# Reading a nanobody interface on a thioesterase domain

A glutamate sits on a strand of the target, its charged side chain close to a patch of leucines and isoleucine. The target is a thioesterase domain-containing protein from Ferriphaselus amnicola, and the binder is a nanobody. Every structure here is computed, and every statement about binding is inferred from those models without measurement.

Target sequence: MKFQGEIEYTITEHSSEHVLAEMPVRAGILNLDGVVNHGAILWFADACATLLAHGEDESTTAVEGFLTGISINADIVGNQRDGVLRALSKFIKNGSELNTVHTIITGTDEMLIADITTRYIVSK

Starting nanobody: QVQLQESGGGLVQAGGSLRLSCAASGNTFRIYILGWYRQAPGKEREFVAAIENDGDAVYADSVKGRFTISRDNAKNTVYLQMNSLKPEDTAVYYCASFSGSYWGQGTQVTVSS

Backbone model:
Amino acid sequence: MKFQGEIEYTITEHSSEHVLAEMPVRAGILNLDGVVNHGAILWFADACATLLAHGEDESTTAVEGFLTGISINADIVGNQRDGVLRALSKFIKNGSELNTVHTIITGTDEMLIADITTRYIVSK
Amino acid sequence: QVQLQESGGGLVQAGGSLRLSCAASGNTFRIYILGWYRQAPGKEREFVAAIENDGDAVYADSVKGRFTISRDNAKNTVYLQMNSLKPEDTAVYYCASFSGSYWGQGTQVTVSS
């Protein structure tokens, strides 16, 4: 038996201090129970957080260093079968060596889906 | 079942200030994040600021340092204090919930040079 899936998301806002994004709920991210796979939720959050931690001025900051993800801590407290998930990522800590990003994911009618903290080491 | 009502828009000279209000009514339980968006004629709607129910706020780079979002949870009202206004800030300003499920009707802000 073969399983596969993919996420599709759009970055709607990217600034030095936050990222906003949306991910339509499509069949390719649903689990066997017909709700969003927790792995897809984590993938979406990490993608948004990585974009934020990499830096707004990618032509300048992207040349200077590398991000290594070291932890993801997630409370996944909601789910849905369709519609759109929306993410807000912002820094808890934006240091020269360690970035900590908080991502909140909401669904239809403001349902809280997930509260996720990711940490990255900046190295050269 | 949630209604958002903006107020406080108007005409102001460049360098001036305005304070927008967004009153939320209805079943406002579980609205965690409220924000402001704006749309100038012929342009896409853009993010301005958002505030979580605990008062933590985020801003678009174009308004950071000039605009302040705040929240009075007892009144279910969010405010946008806009200082040092520029002609580029001219737009219809919308209050919205983060999921996009609820939007206000918009309030016009016009900054003359």
């Amino acid at each position: 038996m073969k399983f596969q899936g993919e996420i599709e998301y759009t970055i709607t806002e990217h600034s030095s201090e936050h990222v906003l994004a949306e991910m339509p709920v499509r069949a390719g991210i649903l689990n066997l129970d017909g709700v969003v796979n927790h792995g897809a939720i984590l993938w979406f959050a990490d993608a948004c957080a990585t974009l934020l931690a990499h830096g707004e001025d990618e032509s300048t900051t992207a040349v200077e260093g590398f991000l290594t993800g070291i932890s993801i801590n997630a409370d996944i407290v909601g789910n849905q079968r369709d519609g759109v998930l929306r993410a807000l990522s912002k820094f808890i800590k934006n240091g020269s060596e360690l970035n900590t990003v908080h991502t909140i994911i909401t669904g239809t009618d403001e349902m809280l889906i997930a509260d996720i903290t990711t940490r990255y080491i900046v190295s050269k | 079942q949630v209604q958002l009502q903006e107020s406080g828009g108007g005409l102001v000279q460049a360098g001036g200030s305005l304070r927008l209000s967004c009153a939320a009514s209805g079943n406002t339980f579980r609205i965690y994040i409220l924000g402001w968006y704006r749309q100038a004629p012929g342009k896409e709607r853009e993010f301005v600021a958002a505030i979580e129910n605990d008062g933590d706020a985020v801003y678009a780079d174009s308004v950071k340092g000039r605009f302040t979002i705040s929240r009075d949870n007892a009144k279910n009202t969010v405010y946008l204090q806009m200082n040092s206004l520029k002609p580029e800030d001219t737009a219809v300003y919308y209050c919205a919930s983060f999921s996009g499920s609820y939007w206000g009707q918009g309030t016009q802000v016009t900054v003359s040079s």

That glutamate is target Glu110. Numbering runs sequentially along each chain rather than following an antibody scheme. All swaps are in the nanobody, and each candidate is compared with the baseline, the best design so far.

## Glu52Ile

Q: What happens when an acidic CDR2 residue becomes isoleucine?

A: A large predicted gain follows, making this the baseline. The salt bridge to target Lys90 gives way to contact with target Leu88, while binder Ile33 reaches target Ile104 and Thr106. Hydrophobic packing here seems worth more than the charge pair.

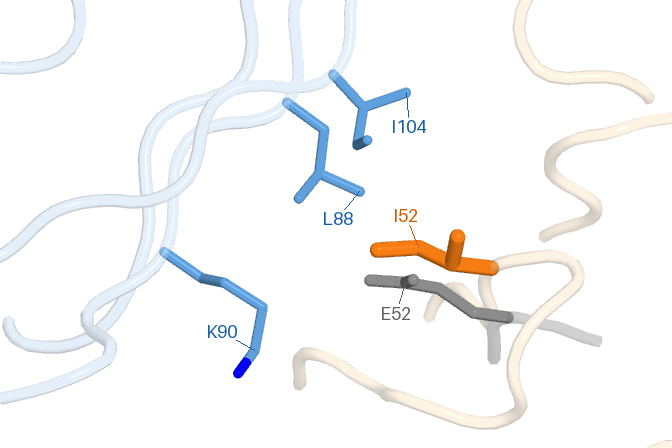
Glu52Ile near target Leu88, Lys90 and Ile104, with the old side chain gray, the new one orange and target residues blue. Here and below, any dashes link polar atoms that lie close in one sampled model; a bond that most other predictions lack is treated as absent in the text.

## Phe98Tyr

Q: How does a hydroxyl on this CDR3 ring affect the design?

A: It is predicted to impair binding. Tyrosine keeps target Leu20, Arg86 and Ala87 and hydrogen-bonds to the backbone of target Ala21 and Ala87, but loses Leu88. The new bonds may not repay burying a polar group.

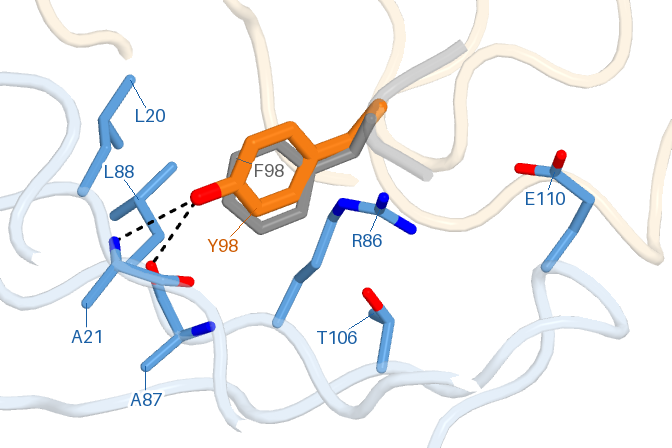
Phe98Tyr with target Leu20, Ala21, Arg86, Ala87 and Leu88.

## Asp56Val and Ser97Asn

Q: What comes of valine in CDR2 together with asparagine in CDR3?

A: Predicted affinity is far lower. In the baseline, Asp56 forms a salt bridge with target Lys90 and Ser97 hydrogen-bonds to target Glu110. The candidate cannot be placed reliably on the target, so its contacts are unknown and neither swap can be singled out.

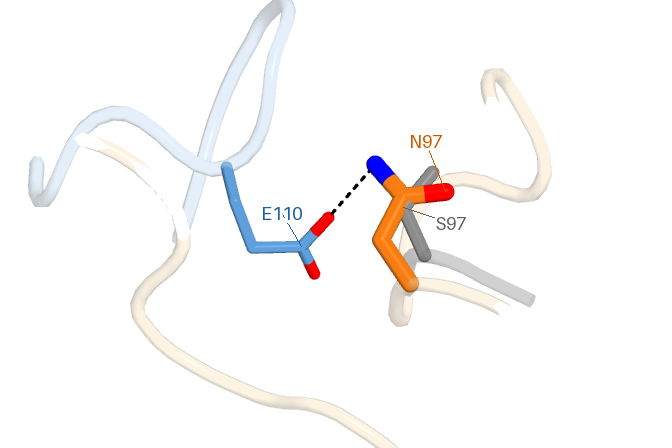
Ser97Asn beside target Glu110.

## Tyr59His

Q: Does it matter if this CDR2 tyrosine becomes histidine?

A: The swap is predicted to be harmless, with no clear benefit, so the baseline stays. Tyr59 makes a backbone hydrogen bond to target His18, which the new histidine only grazes. That bond appears to contribute little.

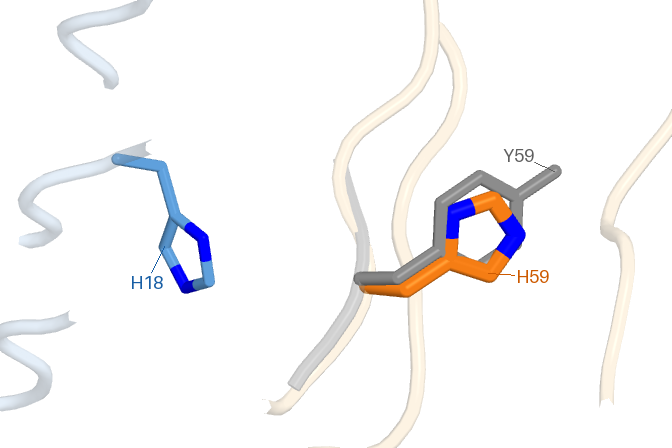
Tyr59His beside target His18.

## Val58Lys and Ser99Ala

Q: How does the nanobody fare with lysine in CDR2 and alanine in CDR3?

A: The pair brings a large predicted loss, and the modelled placement becomes uncertain. Baseline Val58 rests against target His18, Leu88 and Lys90, where another positive charge could be repelled. Alanine also lacks the hydroxyl that links Ser99 to target Glu110. Either could be responsible.

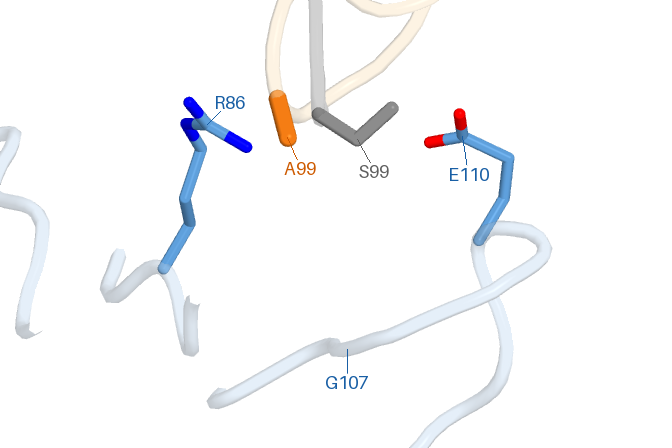
Ser99Ala laid onto the earlier design's pose, with target Arg86, Gly107 and Glu110.

## Tyr32Val and Tyr102His

Q: What if one tyrosine in CDR1 and another in CDR3 are replaced?

A: Predicted affinity is lower. Tyr32 lies against target Ile104, Thr106 and Leu112 and shares a backbone hydrogen bond with Glu110, whereas valine only skims that surface. His102 still contacts target Glu110. This candidate alone cannot separate the two effects.

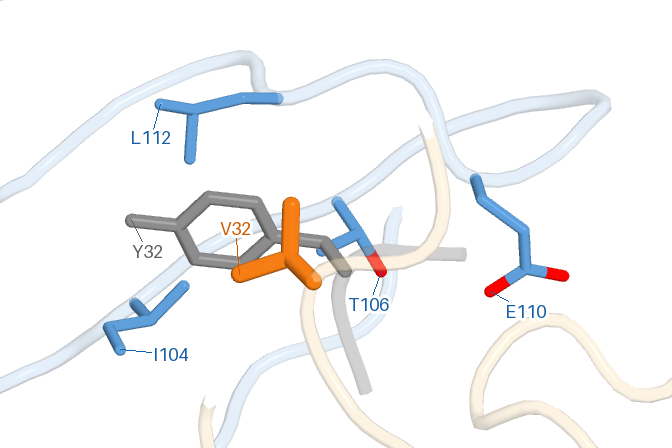
Tyr32Val with target Ile104, Thr106, Glu110 and Leu112.

## Tyr32Arg and Phe98Ile

Q: What is the effect of trading two aromatic rings for arginine and isoleucine?

A: Together they are predicted to be harmful. Arg32 retains only target Leu112. Ile98 touches target Leu20 and Thr106 but gives up Arg86, Ala87 and Leu88. Packing thins at both positions, so both may contribute.

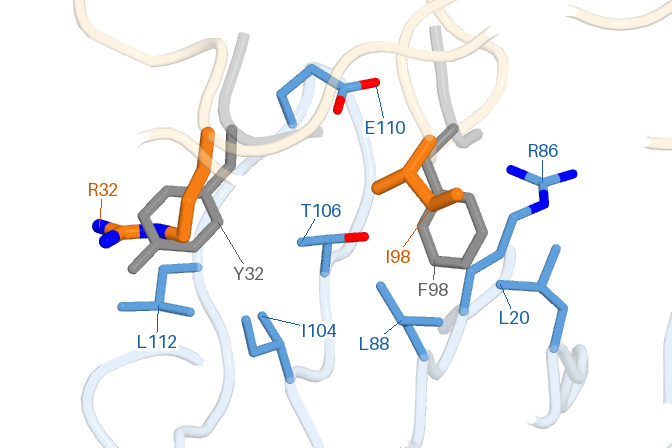
Phe98Ile and Tyr32Arg with target Leu20, Arg86, Leu88, Ile104 and Leu112.

## Ile31Tyr and Tyr32Phe

Q: How does CDR1 respond to tyrosine followed by phenylalanine?

A: The combination is predicted to impair binding severely. Ile31 leans on target Glu110, but Tyr31 finds no lasting contact. Phe32 touches Glu110 while leaving target Ile104, Thr106 and Leu112. The loop probably sits differently, through either swap or both.

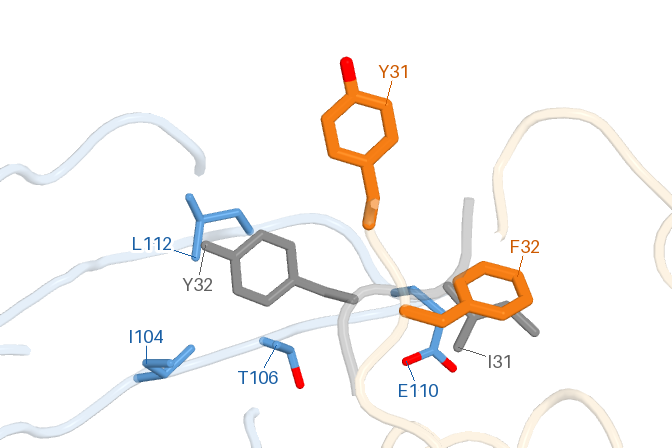
Tyr32Phe and Ile31Tyr with target Ile104, Thr106, Glu110 and Leu112.

## Tyr32Val

Q: What does this CDR1 valine do on its own?

A: It is predicted to improve binding and joins the baseline. Valine keeps only target Leu112, but binder Ile52 moves from target Leu88 to Ile104, and binder Ser99 trades its side-chain bond to target Glu110 for bonds to Thr106 and the Gly107 backbone. The smaller residue may let the loops settle. This also points to Tyr102His as the liability in the earlier pairing.

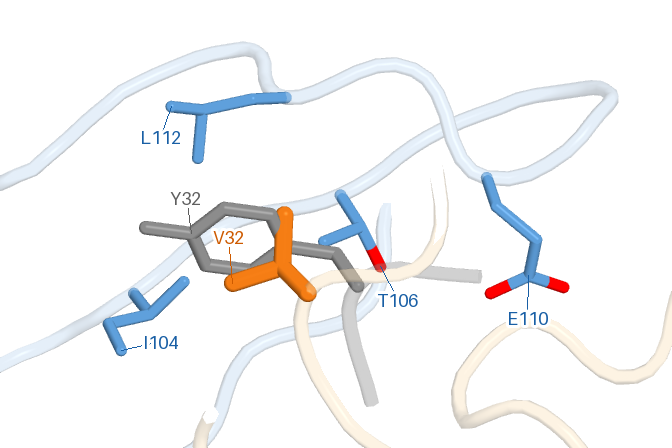
Tyr32Val alone, with target Ile104, Thr106, Glu110 and Leu112.

## Phe98Ile

Q: What happens with isoleucine at this CDR3 position as the only swap?

A: The predicted loss is large. Phe98 spans target Leu20, Arg86, Ala87 and Leu88 and makes a backbone hydrogen bond to Glu110, while isoleucine holds only Leu20. Given the tyrosine result too, this surface seems to favor a broad ring without a polar tip.

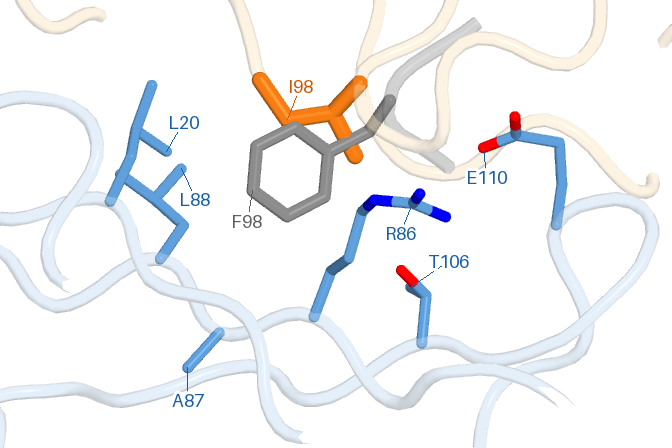
Phe98Ile with target Leu20, Arg86, Ala87, Leu88 and Glu110.

## Ile31Leu and Gly100Glu

Q: What follows from leucine in CDR1 plus glutamate in CDR3?

A: Predicted affinity falls. Glu100 gains a salt bridge to target Arg86 but loses glycine's backbone bond to target Glu110, and Leu31 largely slips off Glu110. Binder Ser99 and Ser101 also lose hydrogen bonds. One new charge pair apparently cannot offset the combined disturbance.

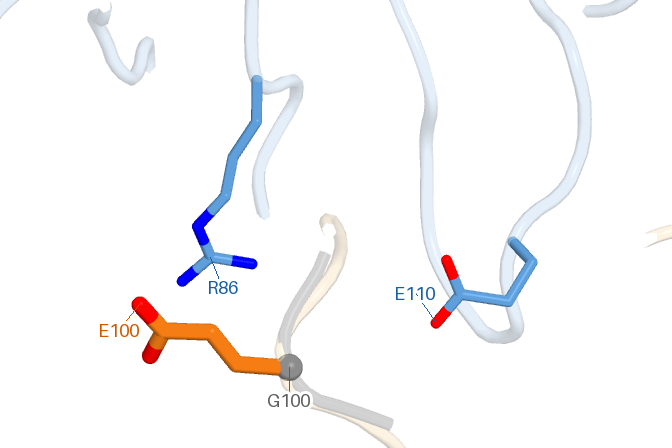
Gly100Glu with target Arg86 and Glu110.

## Ser101Gly

Q: What does removing this small CDR3 side chain do?

A: The result is a predicted loss. Ser101 nestles against target Asp109 and Glu110, hydrogen-bonding to both. Glycine keeps only a backbone bond to Glu110. The missing hydroxyl, and perhaps a floppier loop, would account for it.

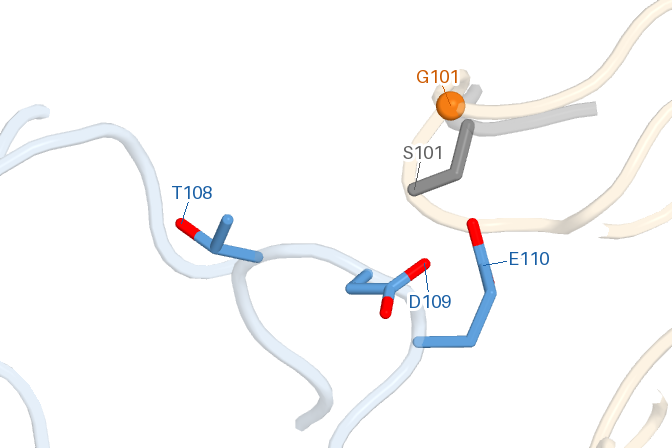
Ser101Gly with target Thr108, Asp109 and Glu110.

## Ile33Val and Ser101His

Q: How does a smaller CDR1 residue combine with a larger one in CDR3?

A: The pair is predicted to be very harmful. Val33 keeps target Leu88 but no longer reaches Ile104. His101 makes only glancing contact with target Asp109 and Glu110, forfeiting serine's hydrogen bonds. Both the hydrophobic and the polar contacts suffer, so the cost may be shared.

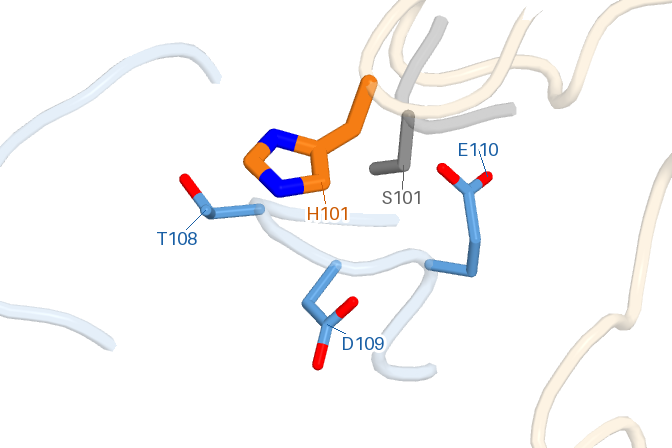
Ser101His with target Thr108, Asp109 and Glu110.

## Tyr102Phe

Q: What changes when this CDR3 tyrosine sheds its hydroxyl?

A: Predicted affinity is much lower. The ring still lies against target Glu110, but the hydrogen bond to target Asp109 disappears, as do bonds from binder Ser99 and Gly100. The hydroxyl may hold the whole loop in position, something histidine presumably cannot do with its shorter reach.

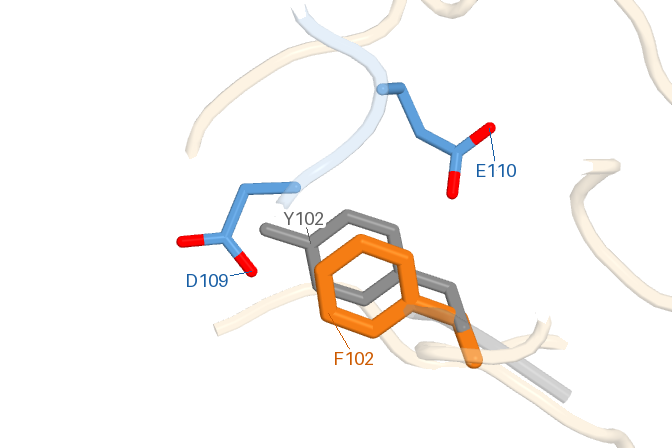
Tyr102Phe with target Asp109 and Glu110.

## Phe29Ser and Leu34Met

Q: What comes of serine and methionine at these two CDR1 positions?

A: They are predicted to be helpful, and both enter the baseline. Neither position touches the target consistently, before or after. Binder Val32 gains target Ile104, while binder Tyr59 loses its bond to target His18. The contacts do not really explain the result, though an indirect effect on loop shape is possible.

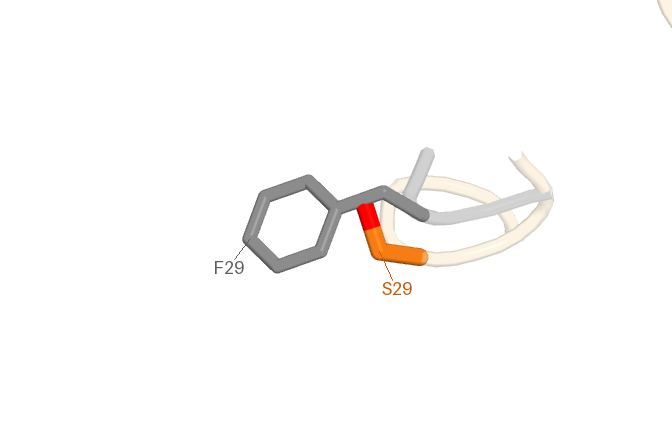
Phe29Ser, with no target residue close enough to be drawn.

## Val32Ile and Ser101Asp

Q: What if CDR1 gains a methyl group and CDR3 a negative charge?

A: This candidate is predicted to impair binding. Ile32 keeps target Leu112 but loses Ile104. Asp101 retains a bond to the target Asp109 backbone, yet drops serine's bonds to Glu110 and puts like charges close together. Repulsion is plausible, although neither swap is isolated.

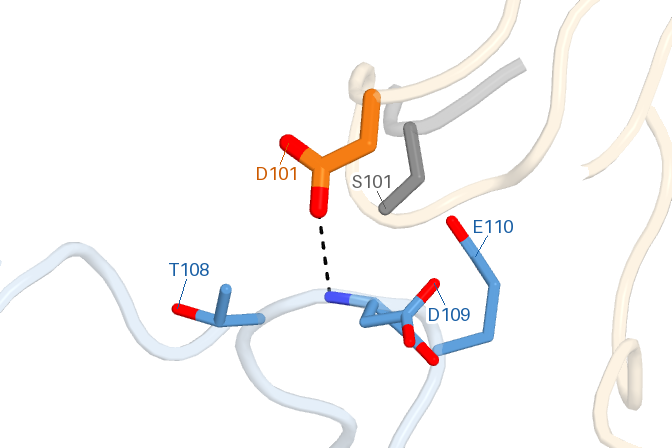
Ser101Asp with target Thr108, Asp109 and Glu110.

## Ser99Ile

Q: How does a branched hydrophobic residue fare at this point in CDR3?

A: It gives a predicted loss. Isoleucine contacts target Arg86, Gly107 and Glu110 and keeps the backbone bond to Glu110, but serine's bonds to target Thr106 and Gly107 vanish. Binder Ser101 also loses contacts with target Asp109. A small hydrogen-bonding residue seems to suit this spot better than bulk.

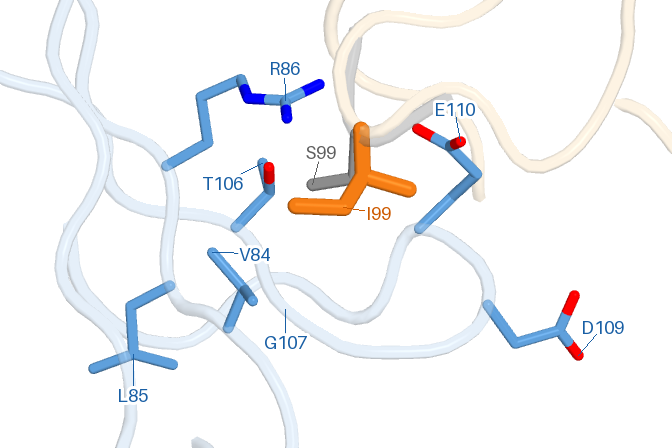
Ser99Ile with target Arg86, Thr106, Gly107 and Glu110.

## Val32Met and Ile33Trp

Q: What happens when two neighboring CDR1 side chains grow?

A: Predicted affinity drops sharply. Both keep their partners, target Ile104 and Leu112 for Met32 and target Leu88 and Ile104 for Trp33. However, binder Ile52 loses target Ile104, and binder Ser99 loses target Thr106. The added bulk may crowd these neighbors out.

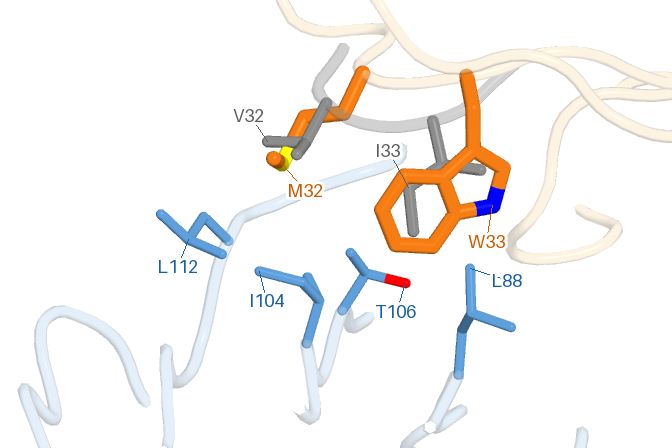
Ile33Trp and Val32Met with target Leu88, Ile104, Thr106 and Leu112.

## What this target wants from a binder

The best design carries Phe29Ser, Tyr32Val, Leu34Met and Glu52Ile. Its predicted affinity is far higher than that of the starting nanobody, and its interface is modelled with confidence.

Best design: QVQLQESGGGLVQAGGSLRLSCAASGNTSRIVIMGWYRQAPGKEREFVAAIINDGDAVYADSVKGRFTISRDNAKNTVYLQMNSLKPEDTAVYYCASFSGSYWGQGTQVTVSS

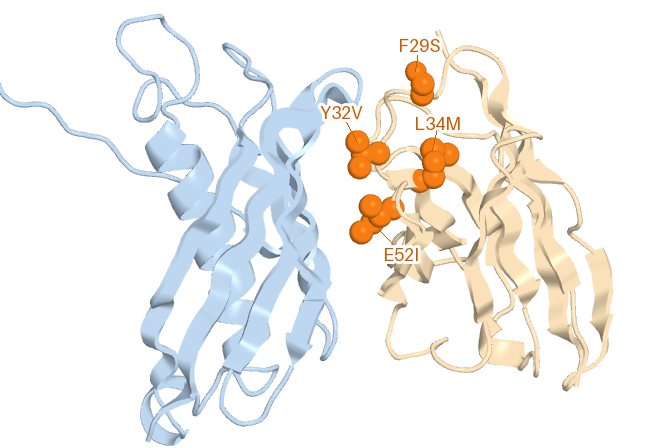
The whole final complex, with the target pale blue, the binder pale orange and side chains that differ from the start as orange spheres.

The predictions favor compact hydrophobic side chains over target Leu88, Ile104 and Leu112, supplied by binder Val32, Ile33, Ile52 and Val58. Beside them, binder Phe98 covers target Leu20 and Arg86 through Leu88, where neither tyrosine nor isoleucine matches it.

Around target Asp109 and Glu110, the models favor neutral hydrogen-bonding groups. Binder Ser97, Ser99, Gly100 and Ser101 provide a close network of hydroxyl and backbone bonds, and binder Tyr102 reaches Asp109 with its hydroxyl. Salt bridges from binder Arg30, Asp56 and Lys64 to target Asp109, Lys90 and Glu17, respectively, complete the interface, though none is tested alone.

The predictions argue against charge at binder position 52 and against removing the hydroxyls at 99, 101 or 102. Less firmly, because the evidence comes from paired swaps, they discourage bulky residues at binder positions 31 to 33 and an acid next to target Glu110.